# Side-chain changes in a minibinder against a Rhizobium lipocalin-like protein

The binder covered a stretch of strands and loops, together with neighbouring helical residues, on a lipocalin-like domain-containing protein from Rhizobium. This surface offered aromatic and aliphatic side chains, polar groups and exposed backbone. All structures and outcomes here came from computational prediction, and none was confirmed by experiment.

Target sequence: MHAKDLVGIWIIESFHMEDCATGRRTQPWGERPSGAVTFNPEGRMFALITPDGRSDPKTEADEAVAFRSMLAYSGQYRVEPPNRLVTTVDIAWFEPWVGSEQVRYCNLSGDSLTLTSAPLNMPQQNALMFAVVTWRREVASQCD

Starting binder, 86 residues: GIERSLAELRRLVDEYEAAPPEDRREVFHRILEEIRRYNDLAAALDARVGPDDVAGQRELEEALAAFSAIGRKLERLTGVWWAVFF

Structure prediction before any mutation:
Amino acid sequence: MHAKDLVGIWIIESFHMEDCATGRRTQPWGERPSGAVTFNPEGRMFALITPDGRSDPKTEADEAVAFRSMLAYSGQYRVEPPNRLVTTVDIAWFEPWVGSEQVRYCNLSGDSLTLTSAPLNMPQQNALMFAVVTWRREVASQCD
Amino acid sequence: GIERSLAELRRLVDEYEAAPPEDRREVFHRILEEIRRYNDLAAALDARVGPDDVAGQRELEEALAAFSAIGRKLERLTGVWWAVFF
């Protein structure tokens, strides 16, 4: 696939982590997370994801939980064949990400985009897992 | 190997903890790179260890536990450990 195949607006459908050994799935951000990713023709992407079930924060502890349960970043993206999406991050809600590369693997089928991570060790689960995020292409609203 | 990567991660996390704030980002990027290397090594080990390989299963369990301890420390220091997964 090519970078131009990603151009557009995508709305999140689902997010889960999958255990590499057992196939067991977990949904750390709930059943229906909210989110969008855009890939501009100019080579910039934006991503924003928040978990299901967020409430208005009332305390500093609530604010800290909210900060730790979201994703918001932007950067220049490229696709390394056959399907390796790389974003060089220059804007992020988590400042240490600025200047890093974020890597995802694409599976594009029509209006459905699945992005997966490489296997990674999840500290809370003491297991090798990988992230699976499914996106649906947003059709243009009826502006006319 | 895995043991060398885990040792490097411990060293880098210690370096991160000791670094003044203005230097921490560069150390954090090196941590991210080493985490990716560790995960590749752990996945390779997992793929070759069968259900009857008791020694291999123990090696994998010990590596996952050691990495998890490093990850919990990094999460305490940064507040946003899981973000490296997206």

The binder's second helix lay along target residues 94 to 101 and reached target Pro119, Asn121 and Leu128. Its third helix met target residues 121 to 126, and its C-terminal loop touched target Phe15, Phe67, Phe94 and Arg104. Each round altered the best design so far, called the baseline.

Round 1. D46N, G79D and V80R left predicted binding about the same, and the baseline stayed. Binder Asp79 kept a backbone hydrogen bond to target Arg68 and added a salt bridge. Binder Arg80 lay against target Phe67 and Phe94 as valine had, while Asn46 only grazed target Leu128 and its surroundings. The added charge pair brought no net gain in this combination.

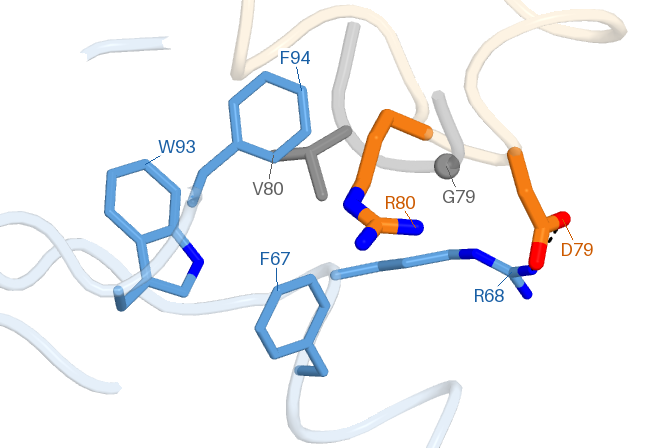
V80R and G79D near target Phe67, Arg68, Trp93 and Phe94, with old side chains gray, new ones orange and target residues blue. Throughout, dashed lines are the polar contacts of just the one model drawn; some don't hold up in repeat predictions, and the text doesn't count them.

Round 2. L64A and S68L were predicted to impair binding severely. Binder Leu64 had rested against target Asn121 and Asn126, and Ser68 had hydrogen-bonded to the latter. The variant could not be placed reliably, so lost packing and a lost hydroxyl were only inferred causes.

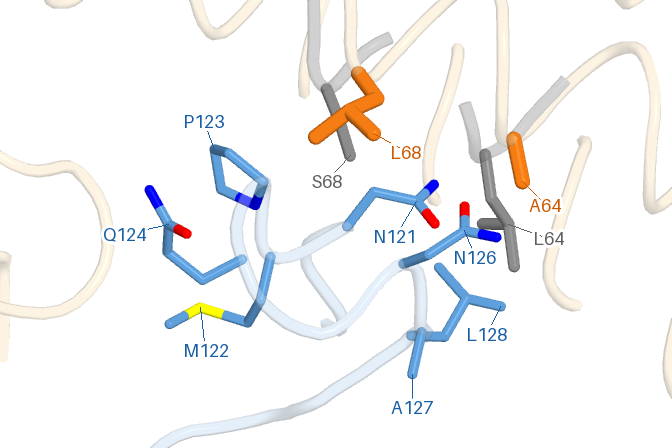
S68L and L64A beside target Asn121, Pro123 and Asn126.

Round 3. With H29D, R72P and F85R, the design was far less likely to bind, by the model. Binder His29 had hydrogen-bonded to the backbone of target Pro96 and Val98, whereas Arg72 and Phe85 had made only glancing contacts. No dependable complex emerged, possibly because proline disrupted the third helix.

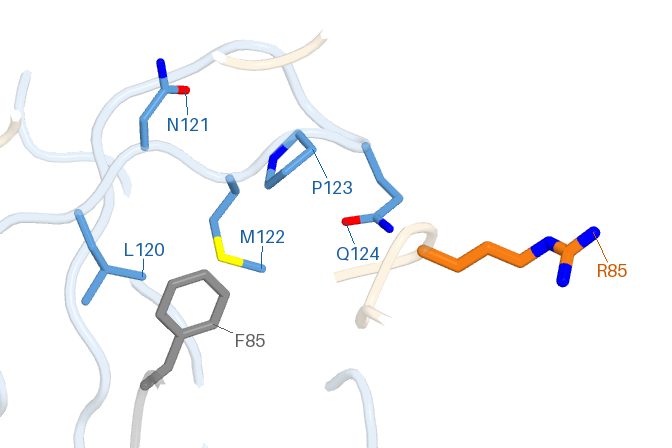
F85R, laid onto the earlier pose, near target residues Leu120 to Gln124.

Round 4. H29S, W82T and F86V gave what was expected to be a weaker binder, of uncertain placement. Besides replacing His29, they shortened binder Phe86, which had touched target Phe15, and Trp82, which had no consistent partner. The cost of removing each ring could not be separated.

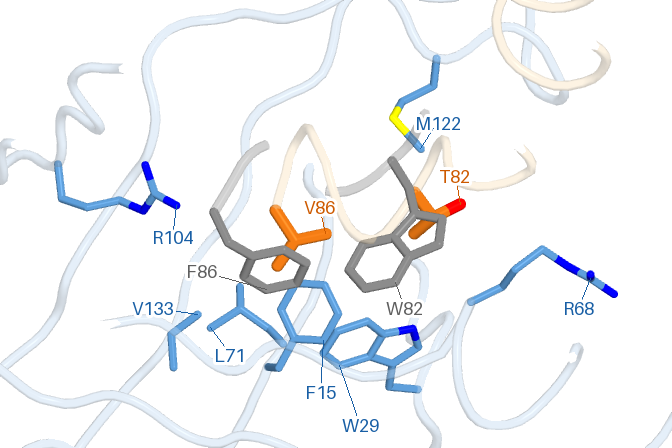
F86V and W82T with target Phe15, Trp29, Arg104 and Met122.

Round 5. H29L, N39Y and S68I were predicted to impair binding greatly. All three original binder residues had formed hydrogen bonds, Asn39 to the backbone of target Asn121. Larger or less polar replacements may have fitted these sites poorly, although no trustworthy structure was available to show it.

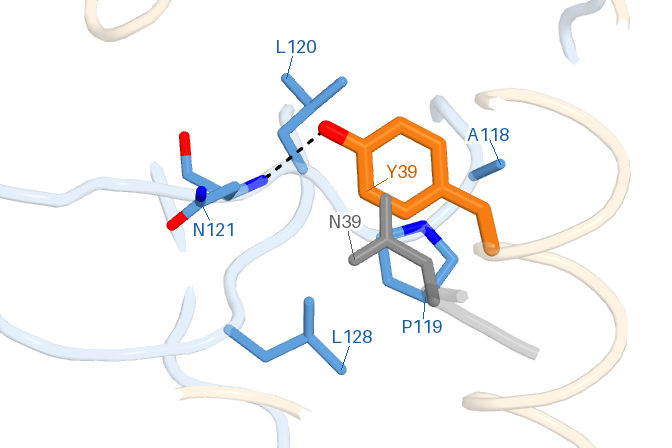
N39Y beside target Pro119, Leu120 and Asn121.

Round 6. L64V, S68M and W82F made binding much less likely, by the model. As in round 2, binder Leu64 shrank, Ser68 lost the hydroxyl that had reached target Asn126, and the complex became uncertain. The repetition suggested a close fit between the third helix and this part of the target.

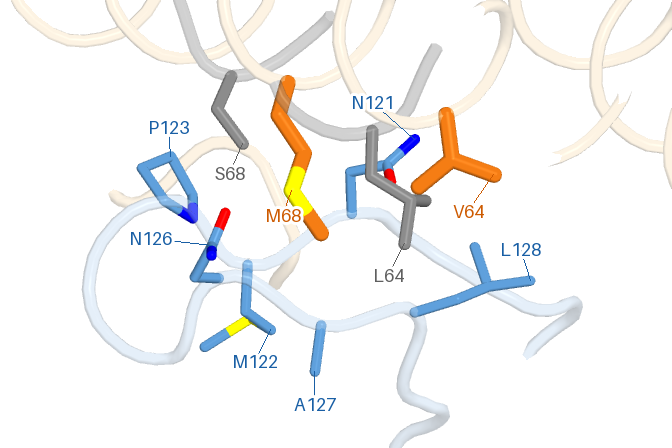
S68M and L64V near target Asn121, Pro123 and Asn126.

Round 7. The variant carrying R25L and S68I was expected to be a far weaker binder. Leucine could not reproduce the salt bridge from binder Arg25 to target Glu95, and no binding arrangement was predicted with confidence. Every hydrophobic replacement of binder Ser68 had accompanied a large loss, though always alongside other changes.

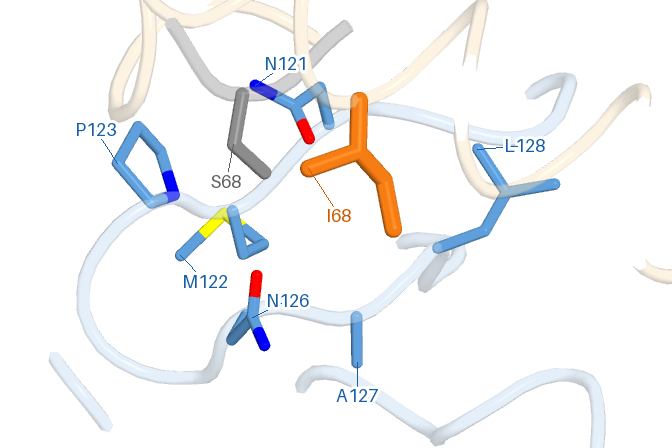
S68I with target Asn121, Pro123 and Asn126.

Round 8. D46G and F85D had little effect on predicted binding and were not kept. Binder Gly46 gave up the contact with target Leu128, while Asp85 formed a salt bridge with target Arg104. Either the effects offset each other or both were small.

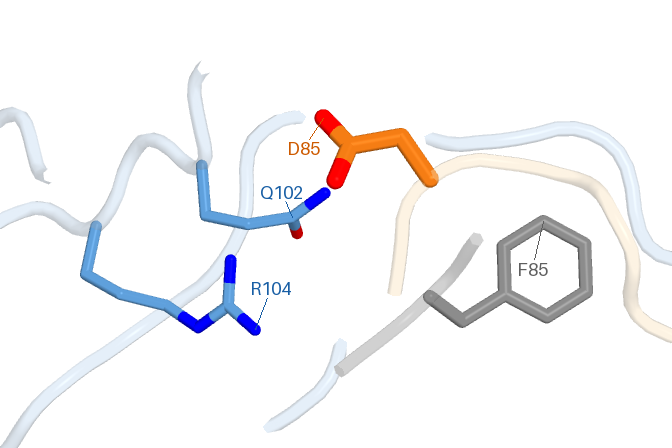
F85D near target Gln102 and Arg104, with the old binder laid onto the new pose.

Round 9. After H29E and D46M, the design was about as likely to bind, by the model, and the baseline stood. Binder Glu29 lost the histidine's hydrogen bonds and only brushed target Val98, while Met46 packed against target Cys20, Ala21 and Leu128. His29 was therefore replaceable here, perhaps with compensation from the methionine.

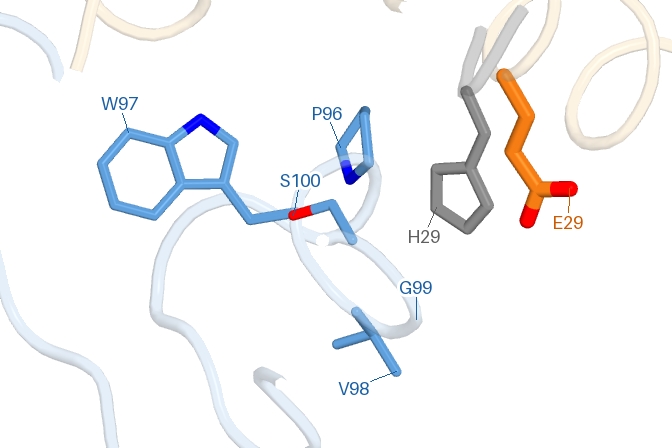
H29E beside target residues Pro96 to Ser100.

Round 10. I35A and A42K were predicted to impair binding. Binder Ala42 had sat against target Leu128, where lysine may have been too long. Binder Ile35 had no persistent target contact but could have supported the fold. The predicted complex was too uncertain to distinguish these explanations.

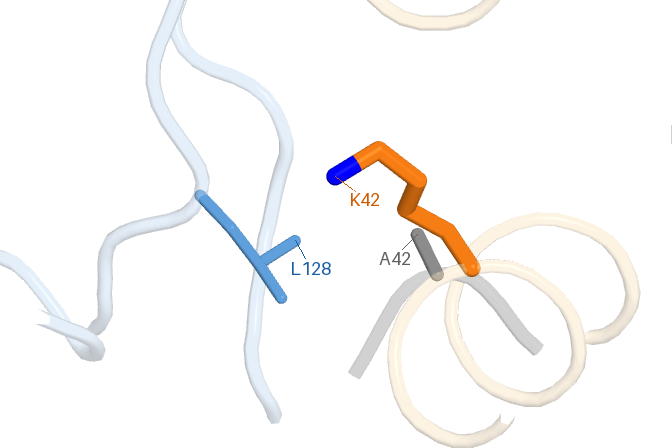
A42K next to target Leu128.

Round 11. A43W and F86Q were predicted to be roughly neutral for binding and were not carried forward. Binder Trp43 contacted target Pro119 as alanine had, and binder Asn39 gained a hydrogen bond to that proline's backbone. Binder Gln86 met target Leu120 instead of Phe15 and Arg104. Both changed positions appeared tolerant.

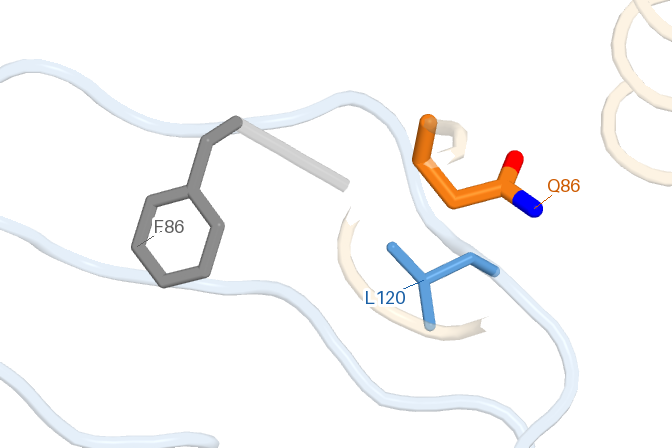
F86Q near target Leu120, with the old binder laid onto the new pose.

Round 12. A42Q and E75V left the design less likely to bind, by the model, and without a reliable placement. Valine could not keep the hydrogen bond from binder Glu75 to target Gln124. Crowding between binder position 42 and target Leu128 was again a possible contributor.

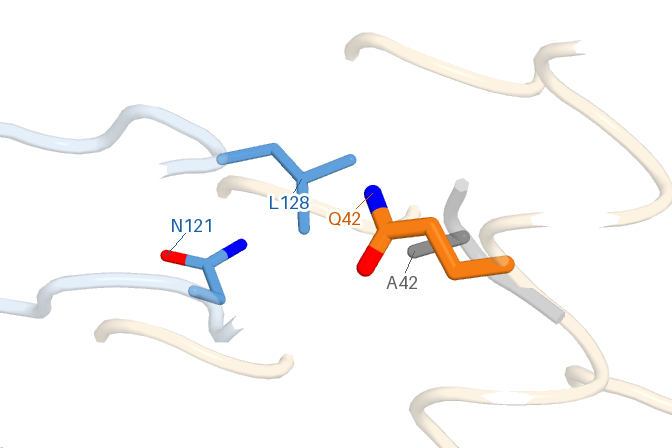
A42Q beside target Asn121 and Leu128.

Round 13. H29T, A42W and F86S were expected to yield a much weaker binder. Tryptophan put a bulky ring where binder Ala42 had met target Leu128, consistent with limited room there. However, the His29 and Phe86 side chains were also replaced, and the new contacts could not be established.

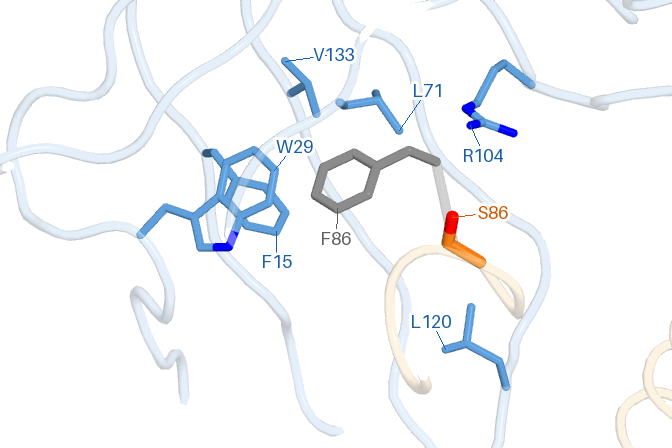
F86S, laid onto the earlier pose, near target Phe15, Arg104 and Leu120.

Round 14. V80I, W81P and A83F were predicted to improve binding greatly, and this design became the baseline. Binder Ala83 had lacked a regular partner, but Phe83 packed against target Phe15, Pro28 and Met122. Binder Ile80 retained target Phe67 and Phe94 and added Arg68 and Trp93, while binder Pro81 made little contact. Elsewhere, binder Phe28 reached target Trp97 and binder Trp82 reached target Leu120. Fuller burial of nonpolar surface probably helped, and proline may have stiffened the loop, but no change was tested alone.

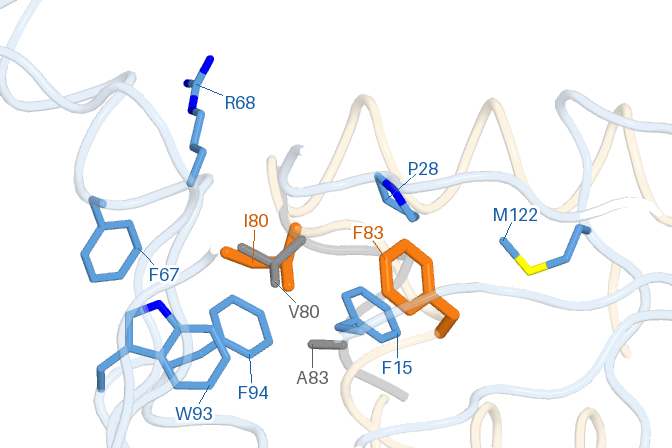
A83F and V80I among target Phe15, Pro28, Trp93, Phe94 and Met122, with the old binder laid onto the new pose.

Round 15. H29R, E75Y and F83A made binding far less likely than for the new baseline, by the model. Reverting binder Phe83 removed the ring that had met target Phe15, Pro28 and Met122, a plausible cause. Binder His29 had also bonded to the target backbone, while Glu75 had no stable contact in this baseline. The variant's position remained unresolved.

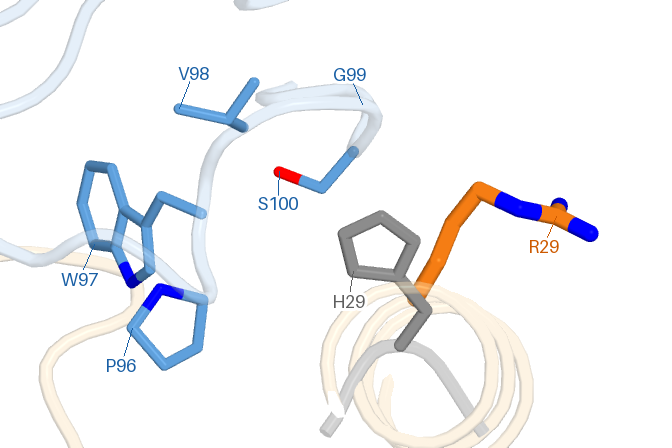
H29R beside target Pro96, Val98 and Gly99.

Round 16. F28Y, L64M and F67Y were predicted to impair binding sharply. Binder Phe28 had nestled against target Phe94, Pro96 and Trp97, and binder Leu64 and Phe67 had both touched target Asn121. Added hydroxyls may have been costly to bury, although no credible complex was obtained to check this.

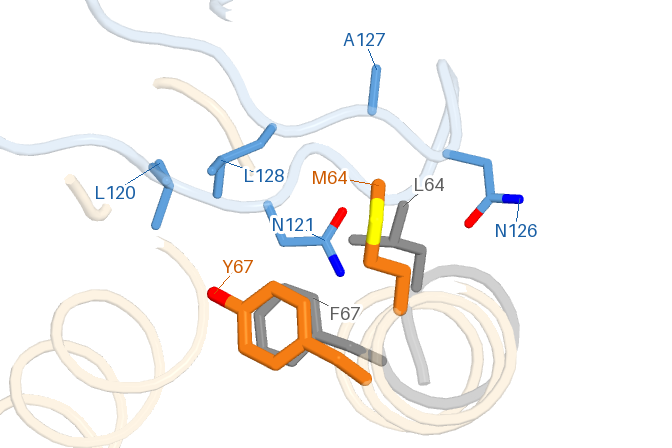
L64M and F67Y near target Asn121, Asn126 and Leu128.

Round 17. With D46S, F67L and R72V, the design was expected to be a far weaker binder. These positions lost, respectively, packing with target Leu128, packing with target Asn121 and a hydrogen bond to the backbone of target Pro123. Binder Tyr38 also detached from Asn121, and binder Arg36 approached the like-charged target Arg84. Since position 46 had tolerated several replacements, the other two changes were the likelier causes.

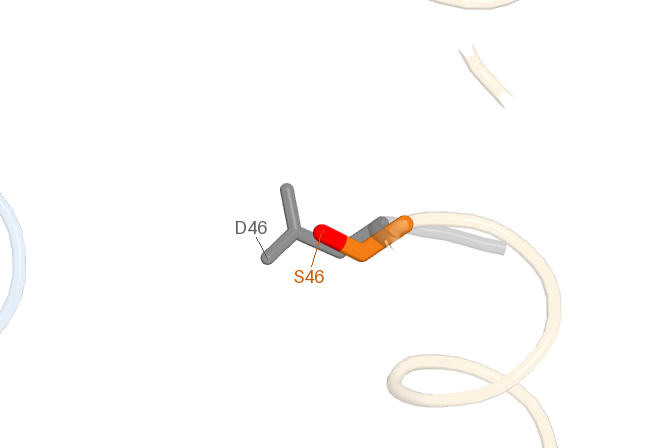
D46S, with the old binder laid onto the new pose and no target residue close enough to draw.

Round 18. A66Q and W82L were predicted to improve binding by a large margin, and both were kept. Binder position 66 had no lasting target contact before or after. Binder Trp82 had touched target Leu120, Asn121 and Pro123, whereas Leu82 touched only Pro123. Binder Ser68 gained a hydrogen bond to target Asn121 and packing with Asn126, and binder Arg72 settled against target Pro123. The smaller leucine may have let the third helix seat better, but the changed residues' own contacts did not explain the gain.

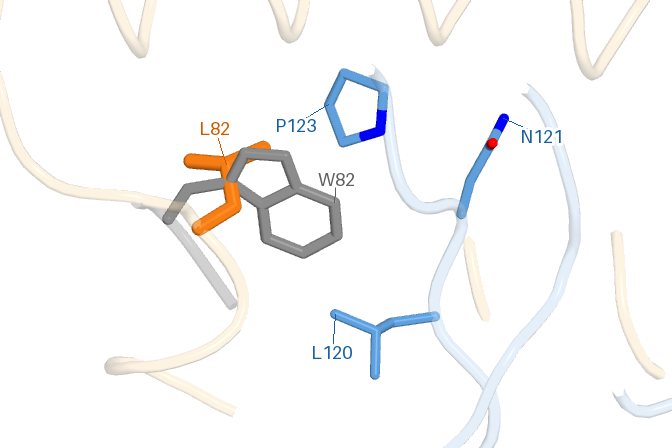
W82L beside target Leu120, Asn121 and Pro123.

The round 18 design was the best overall, carrying A66Q, V80I, W81P, W82L and A83F. It was expected to be a far stronger binder than the start, and its interface was predicted with confidence.

Final binder: GIERSLAELRRLVDEYEAAPPEDRREVFHRILEEIRRYNDLAAALDARVGPDDVAGQRELEEALAQFSAIGRKLERLTGIPLFVFF

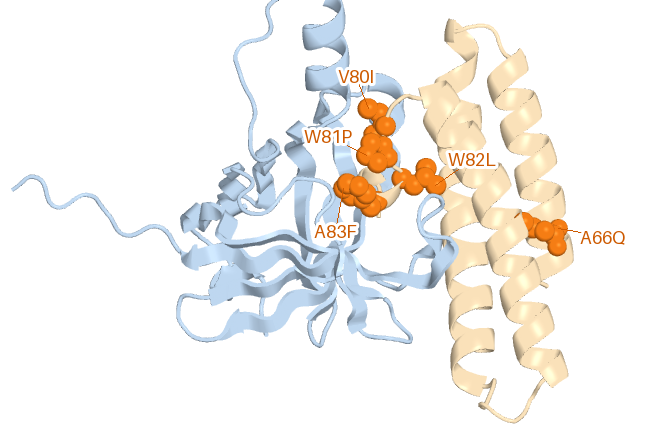
The final complex, with the target pale blue, the binder pale orange and side chains that differ from the start as orange spheres.

The predictions favored a hydrophobic C-terminal loop on the binder, with Ile80 against target Trp93 and Phe94, Leu82 against target Pro123, and Phe83 among target Phe15, Met17, Pro28, Trp29 and Met122. They also favored keeping binder Tyr38, Asn39, Leu64, Phe67 and a small, polar Ser68 around target Asn121, with binder Arg72 at target Pro123. Binder Phe28 supplied a nonpolar ring at target Pro96 and Trp97, and binder Arg25 a positive charge at target Glu95. Binder positions 43, 46 and 86 tolerated some variation, and new salt bridges from the loop brought no net benefit. The changes to avoid, all judged from combinations, were hydrophobic residues at binder position 68, larger ones at 42, and replacements of Arg25, Phe28, Leu64, Phe67 or Arg72.